# Minibinder variants against ribosomal RNA large subunit methyltransferase H

The target is ribosomal RNA large subunit methyltransferase H from the Terrabacteria group.

Target sequence: MQLILLAVGRLKERYWREAQAEYAKRLSGTVQLEIREVEDEPAPDSASDAQRLAALDREASRLERHLRDRDGLVVLDIAGRMLSSEQWSGEYTRLLQSGFGRLVFIVGGSYGLHPRLLARADLRWSFGPATFPHQLARIMVLEQIYRGIRIASGAPYHK

Starting minibinder: SREASLWSAGDAADVLLFLTELFSRRRDEARDVRGDEKEAEKYDRFARATKKIYEEYVRRIEAAL

Folding the sequences together gives this model.
């Protein structure tokens, strides 16, 4: 099964880029992982709801160019399901058994993701109500994917 | 919820601690094994950057208790 991490924006600090590389290396021994980025749409914090939605629409169009009809979509969404590592491992296993060609993990930018991508998701996954800088959130996704795979294989990971 | 916020902050702190330790080990290897002070200074900066963020998340956890 191929996994794709599809993210909005670039990692701006070198230490985030090296962190991503380290986690990708850890995963490469277990799964086939590809990381893809699309350009973000900058908008000020004072942007109206309409301006935010328009930015999300343009980002969604860029993300959609990477998607295929038979993809399983896991989207990061603050309003999504909060999962323990064990619950996430169960969801991961179920997604692998669902007949998808690939699993695509979508990480939005500062404003999140356009509603049409949320509606298309096979799992809307939340890391909780606290917001994370989007660069740290990307690293958190990689850690949780790894943790879930280790739990599914029966390997000791929690402590 | 408050409990959910603590859980997320704890996971972030764990990742940041791991990265800080990783970059510290890379700094020491570059300096002590390869004599590459430029690379060692790079990793020292990375370790300090991730440690600063880690301390922010530890403070958030402590403030929620």

All structures and changes in binding described here are computed predictions, and none comes from a laboratory measurement.

## Around the target's Tyr15, Glu18 and Glu22

Trial 1. In the starting binder, the initial working design, Leu22 of helix 1 rests against target Glu22, and Arg60 of helix 2 grazes target Ala130 and Thr131. What does Leu22Pro+Arg60Pro do?

Result: The variant is predicted to bind more weakly. Pro22 still meets target Glu22, but Pro60 has no stable partner, and binder Leu16 and Thr50 lose their packing. Proline lacks a backbone amide hydrogen, so it may distort either helix.

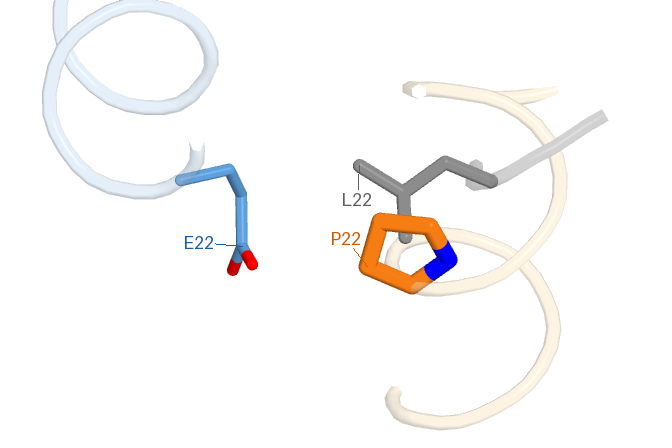
Leu22Pro beside target Glu22, with the old side chain in gray, the new one in orange and the target in blue. Throughout, dashed lines are the polar contacts of just the one model drawn; a bond that most other predictions lack is treated as absent in the text.

Trial 2. Binder Phe46, in helix 2, lies against target Arg14, Tyr15 and Glu18. How does Phe46Ala fare?

Result: It ranks far lower. Ala46 reaches only target Tyr15, and binder Leu16 parts from target Trp16. Binder Glu39 gains a salt bridge while Lys42 loses one. A methyl group probably cannot cover the surface that the ring does.

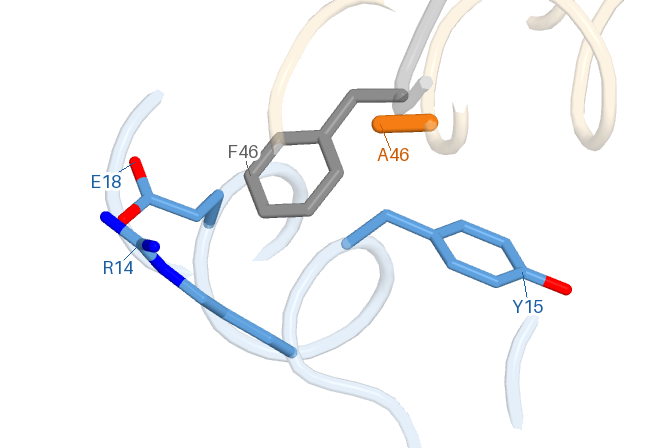
Phe46Ala with target Arg14, Tyr15 and Glu18.

Trial 3. Binder Leu22 contacts target Glu22. What happens with Leu22Pro alone?

Result: This is expected to be a much weaker binder, and it cannot be placed reliably on the target. Disruption of helix 1 is a plausible cause. The contacts do not explain why the penalty is milder when Arg60Pro is also present.

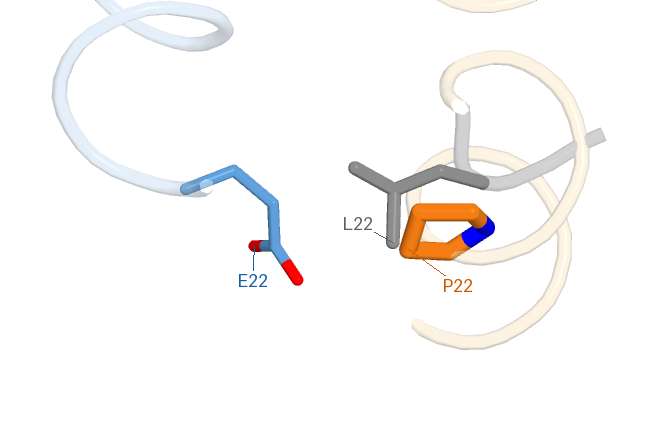
Leu22Pro next to target Glu22.

Trial 4. Binder Tyr43, in helix 2, leans on target Glu18 and hydrogen-bonds to it. What is the effect of Tyr43Lys?

Result: The mutation is computed to be strongly unfavorable. Lys43 forms a salt bridge with target Glu18, and binder Val15 and Phe18 gain contacts, so the new interactions do not account for the drop. This particular design may depend on the ring's packing.

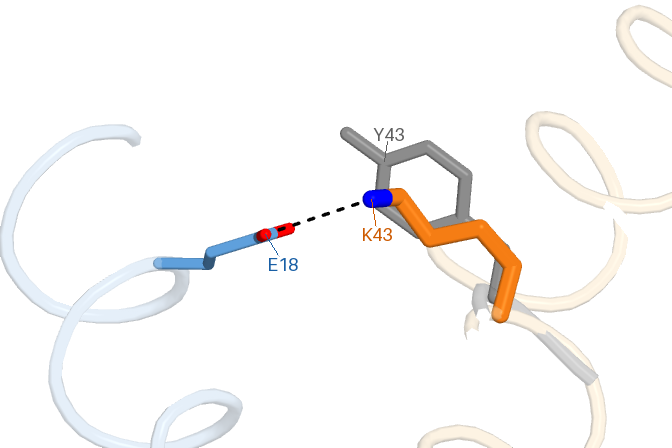
Tyr43Lys with target Glu18.

Trial 5. Binder Leu19, in helix 1, sits on target Ala19, while Tyr57 in helix 2 meets target Phe132 and Leu136. How does Leu19Trp+Tyr57Met compare?

Result: Predicted binding is much weaker. Trp19 spreads across target Ala19, Glu22 and Tyr23, hydrogen-bonding to the last, while Met57 retains only target Phe132. The binder shifts, and its Leu22, Phe23 and Ile53 lose contacts. The bulky indole may push it out of position, though losing the tyrosine could also be responsible.

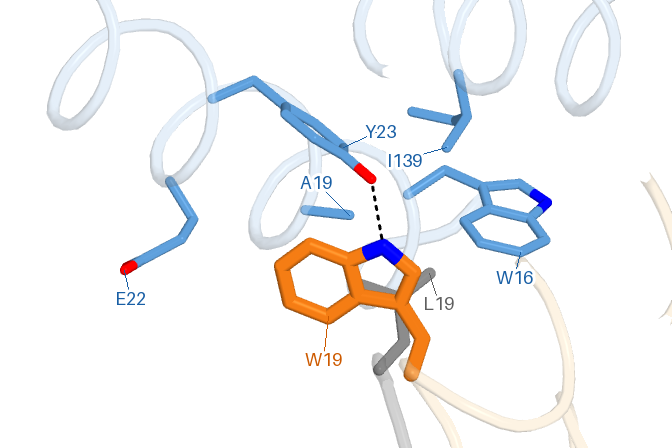
Leu19Trp among target Trp16, Ala19, Glu22, Tyr23 and Ile139.

## The target's Pro129 loop and Tyr15–Tyr23 helix face

Trial 6. In binder helix 1, Ser5 only brushes target Pro129 and Ala130, and Phe18 lies against target Glu22 and Tyr23. What follows from Ser5Leu+Phe18Met?

Result: The pair is expected to enhance affinity, and this variant becomes the working design. Leu5 settles onto target Pro129 and Ala130, and Met18 keeps target Tyr23. Binder Ala4 and Ser8 also engage the loop more fully, Ser8 adding a hydrogen bond to the backbone of target Ala130. Leucine plausibly suits this nonpolar patch better than serine, but the two mutations' effects are not separated.

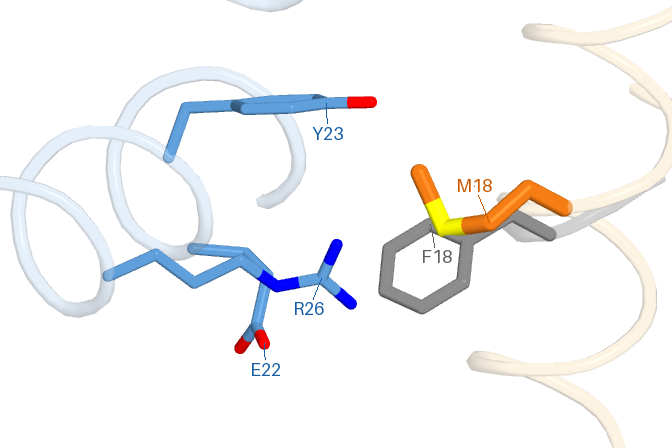
Phe18Met with target Glu22, Tyr23 and Arg26.

Trial 7. Binder Phe23, in helix 1, contacts target Tyr15 and Glu18, and Ile53 in helix 2 contacts target Tyr15 and Trp16. Where does Phe23Asp+Ile53Val rank?

Result: It ranks far below the working design, with no dependable bound arrangement. Aspartate would replace aromatic packing with a negative charge near target Glu18, and valine would shorten a hydrophobic contact. Either could contribute.

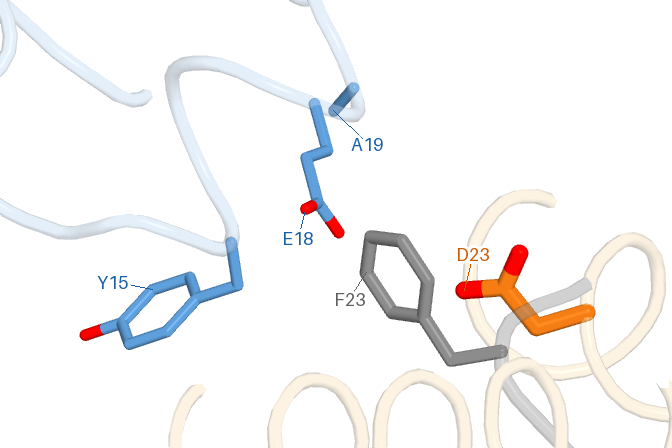
Phe23Asp with target Tyr15, Glu18 and Ala19.

Trial 8. Binder Met18 touches target Tyr23, and Phe46 covers target Arg14, Tyr15 and Glu18. What does Met18Phe+Phe46Ala do?

Result: The combination is expected to reduce affinity sharply. Phe18 regains target Glu22, but Ala46 holds only target Tyr15, and binder Leu5, Ala12 and Leu16 lose contacts. Since Phe46Ala alone carries a large penalty in trial 2, it is the likelier cause.

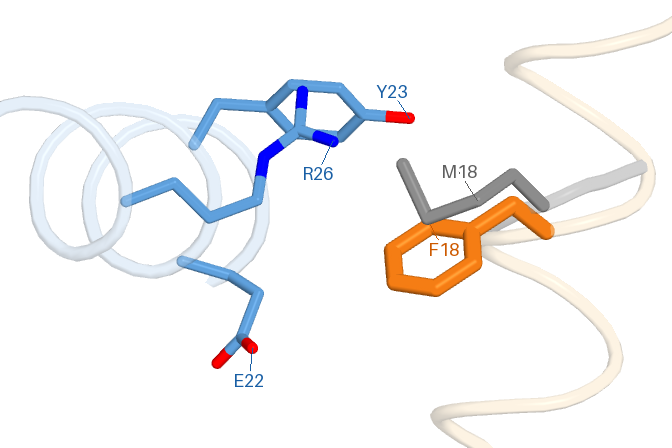
Met18Phe beside target Glu22, Tyr23 and Arg26.

## Along the target's Phe127–Phe132 loop

Trial 9. In the working design, Asp11 of helix 1 makes only glancing contact with target Met140, Gln144 and Arg147. How does Asp11Leu fare?

Result: The variant is predicted to bind more tightly and becomes the working design. Leu11 and binder Trp7 both gain packing against target Phe127. Binder Met18 moves from target Tyr23 to Glu143, and binder Lys42 loses its salt bridge. The likely benefit is that a poorly engaged charge, costly to bury, gives way to a nonpolar side chain beside an aromatic ring.

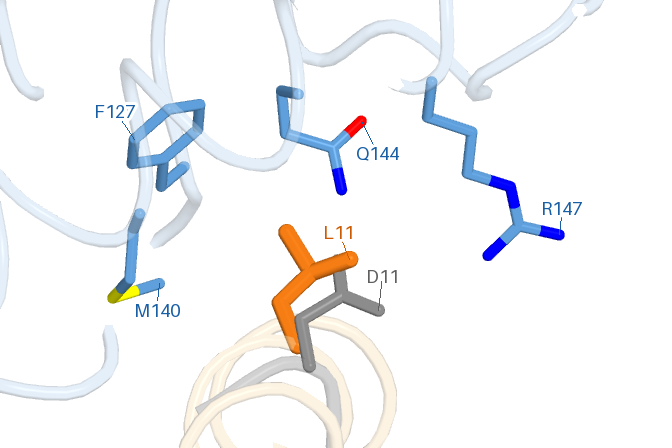
Asp11Leu among target Phe127, Met140, Gln144 and Arg147.

Trial 10. Binder Arg60 now hydrogen-bonds to both the backbone and side chain of target Thr131. What is the effect of Arg60Lys?

Result: The ranking is essentially unchanged, and arginine stays. Lys60 only skims target Thr131, and binder Ser8 and Met18 lose some packing. The arginine's hydrogen bonds apparently add little, perhaps because water competes for them.

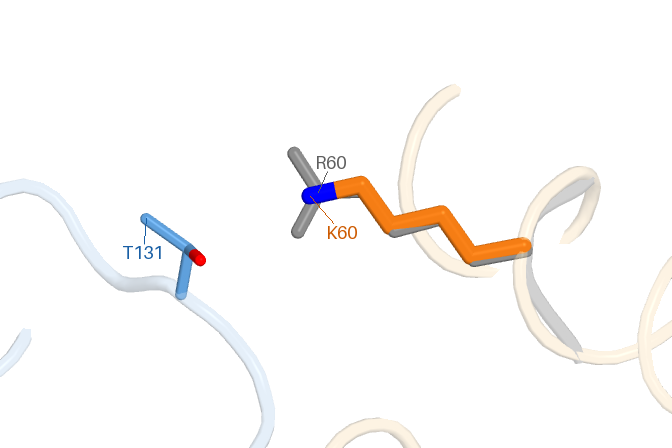
Arg60Lys next to target Thr131.

Trial 11. Binder Ser8, in helix 1, nestles against target Gly128, Pro129 and Ala130 and hydrogen-bonds to the backbone of Phe127 and Ala130. What happens with Ser8Leu?

Result: A much weaker binder is expected. Leu8 touches target Phe127, Gly128 and Phe132, but the hydrogen bonds vanish and binder Leu5 loses its hold on the loop. Added contacts from binder Leu11 and Asp14 do not compensate. A small hydroxyl-bearing residue probably lets the helix approach the loop closely.

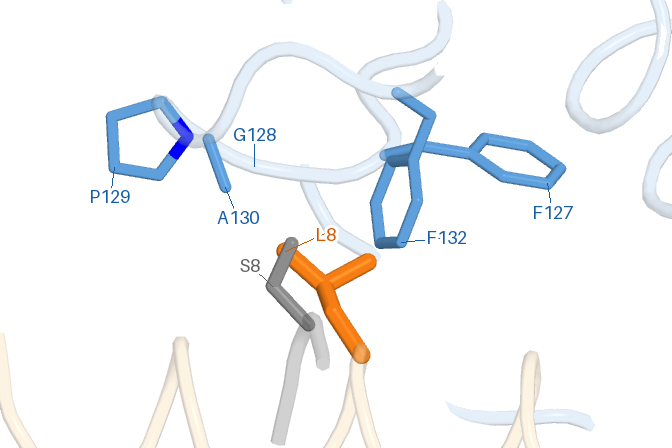
Ser8Leu with target Phe127, Gly128, Pro129, Ala130 and Phe132.

Trial 12. Binder Ser8 bonds to that loop's backbone, as does Tyr57, at target Thr131, while its ring rests on target Phe132 and Leu136. How does Ser8Tyr+Tyr57Trp compare?

Result: The pair is computed to be unfavorable. Tyr8 reaches target Met82 and Phe127 and bonds to the backbone of Leu83, while Trp57 keeps only target Phe132. Binder Trp7 loses target Met82 and Leu83. Both larger residues give up the original hydrogen bonds to the loop, which may explain the decline, though neither can be singled out.

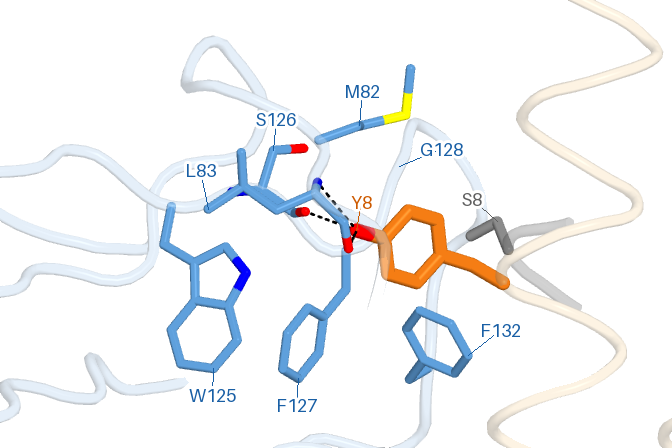
Ser8Tyr with nearby target residues, including Met82, Leu83, Phe127 and Phe132.

## Beside the target's Arg14, Tyr15, Trp16 and Glu18

Trial 13. Binder Arg45, in helix 2, sits near target Arg14, another positive charge. What does Arg45Asp do?

Result: Predicted binding stays about level, and the mutation is not kept. Asp45 finds no lasting target partner. Binder Lys42 picks up target Arg14, while binder Ser8 and Phe23 lose some packing. The original repulsion is probably weak, perhaps screened by solvent.

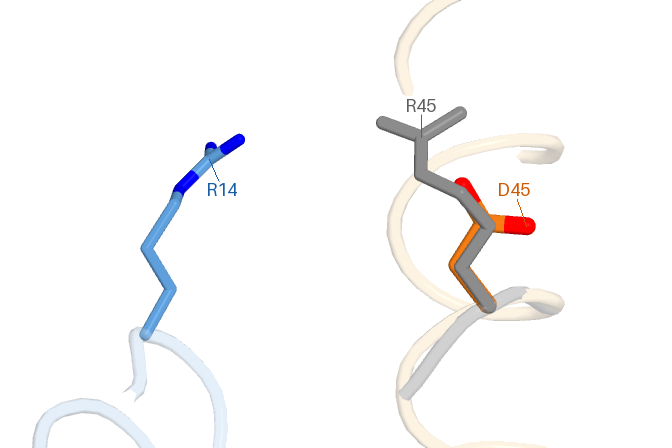
Arg45Asp near target Arg14.

Trial 14. Binder Leu16, in helix 1, lies against target Trp16 and Leu136. Where does Leu16Met rank?

Result: It ranks about even with the working design, which keeps leucine. Met16 holds the same partners, and added contacts from binder Leu11, Val15 and Lys42 bring no clear benefit. The site seems to accept either of these similarly sized nonpolar side chains.

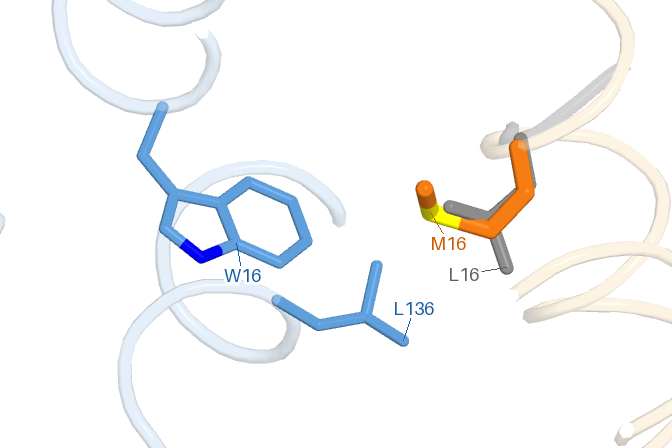
Leu16Met with target Trp16 and Leu136.

Trial 15. Binder Tyr43 still rests against target Glu18 and hydrogen-bonds to it. How does Tyr43Lys fare in the current working design?

Result: It is computed to be roughly neutral, and tyrosine is retained. Lys43 makes the same salt bridge to target Glu18 as in trial 4, where the penalty is large, so local contacts do not explain the difference. Fuller packing around the target's Phe127 loop may make the binder less reliant on Tyr43.

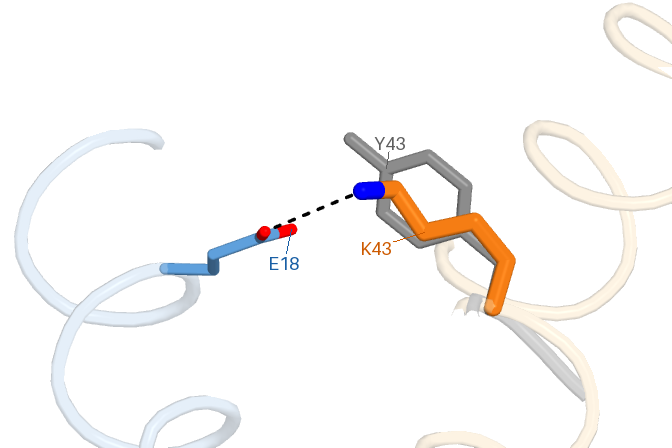
Tyr43Lys beside target Glu18.

Trial 16. Binder Ala49, in helix 2, touches target Tyr15. What follows from Ala49Tyr?

Result: Expected affinity is about the same, so alanine stays. Tyr49 also contacts target Tyr15 and finds no new partner. Binder Lys42 regains its salt bridge, while binder Ser8 loses target Pro129. The added ring probably buries little useful surface.

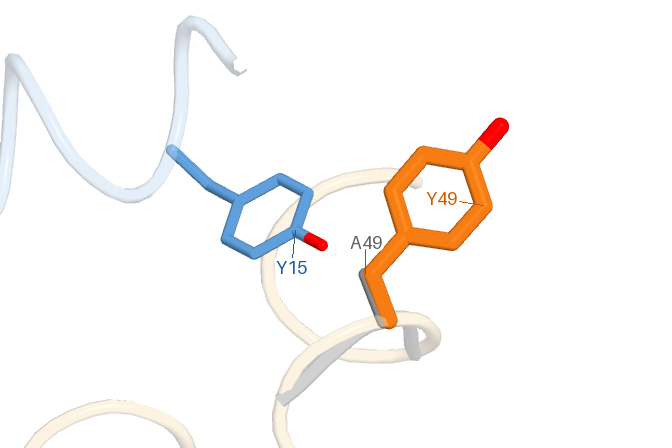
Ala49Tyr next to target Tyr15.

## The whole interface

The best design overall is that of trial 9, carrying Ser5Leu+Asp11Leu+Phe18Met. It ranks far higher than the start, and its interface is predicted with confidence.

Final sequence: SREALLWSAGLAADVLLMLTELFSRRRDEARDVRGDEKEAEKYDRFARATKKIYEEYVRRIEAAL

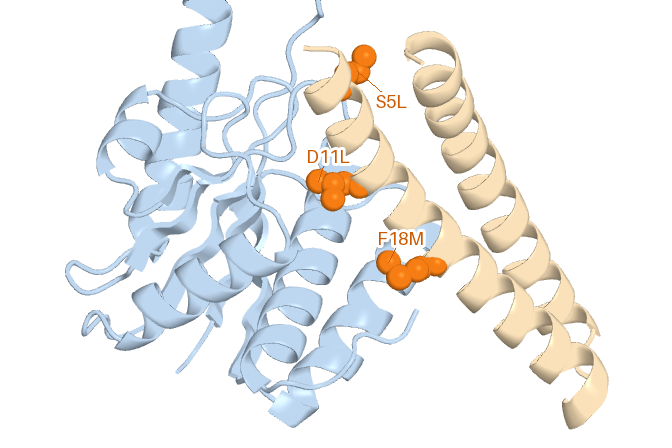
The final complex, with the target in pale blue, the binder in pale orange and the side chains that differ from the start as orange spheres.

At the target's Phe127–Phe132 loop, the predictions favor nonpolar packing around a small hydrogen-bonding residue. Binder Leu11 and Trp7 cover target Phe127, while binder Ser8 bonds to the loop backbone. Binder Leu5 and Met18 are favored as a pair. Binder Tyr57 adds packing and a backbone hydrogen bond, though it is never varied alone.

Along the target's Tyr15–Glu22 stretch, the predictions favor a broad hydrophobic face, with the clearest evidence for the ring of binder Phe46. Binder Leu16, Leu19, Leu22, Phe23 and Ile53 complete that face, and Arg26 pairs with target Glu18 and Glu22. In the final design, the binder tolerates Met16, Lys43, Asp45, Tyr49 or Lys60 individually, but tyrosine is the safer choice at 43 because lysine's effect depends on the rest of the sequence.

The predictions argue against proline at binder position 22, alanine at 46 and bulky residues at 8, as well as the pairs Leu19Trp+Tyr57Met and Phe23Asp+Ile53Val.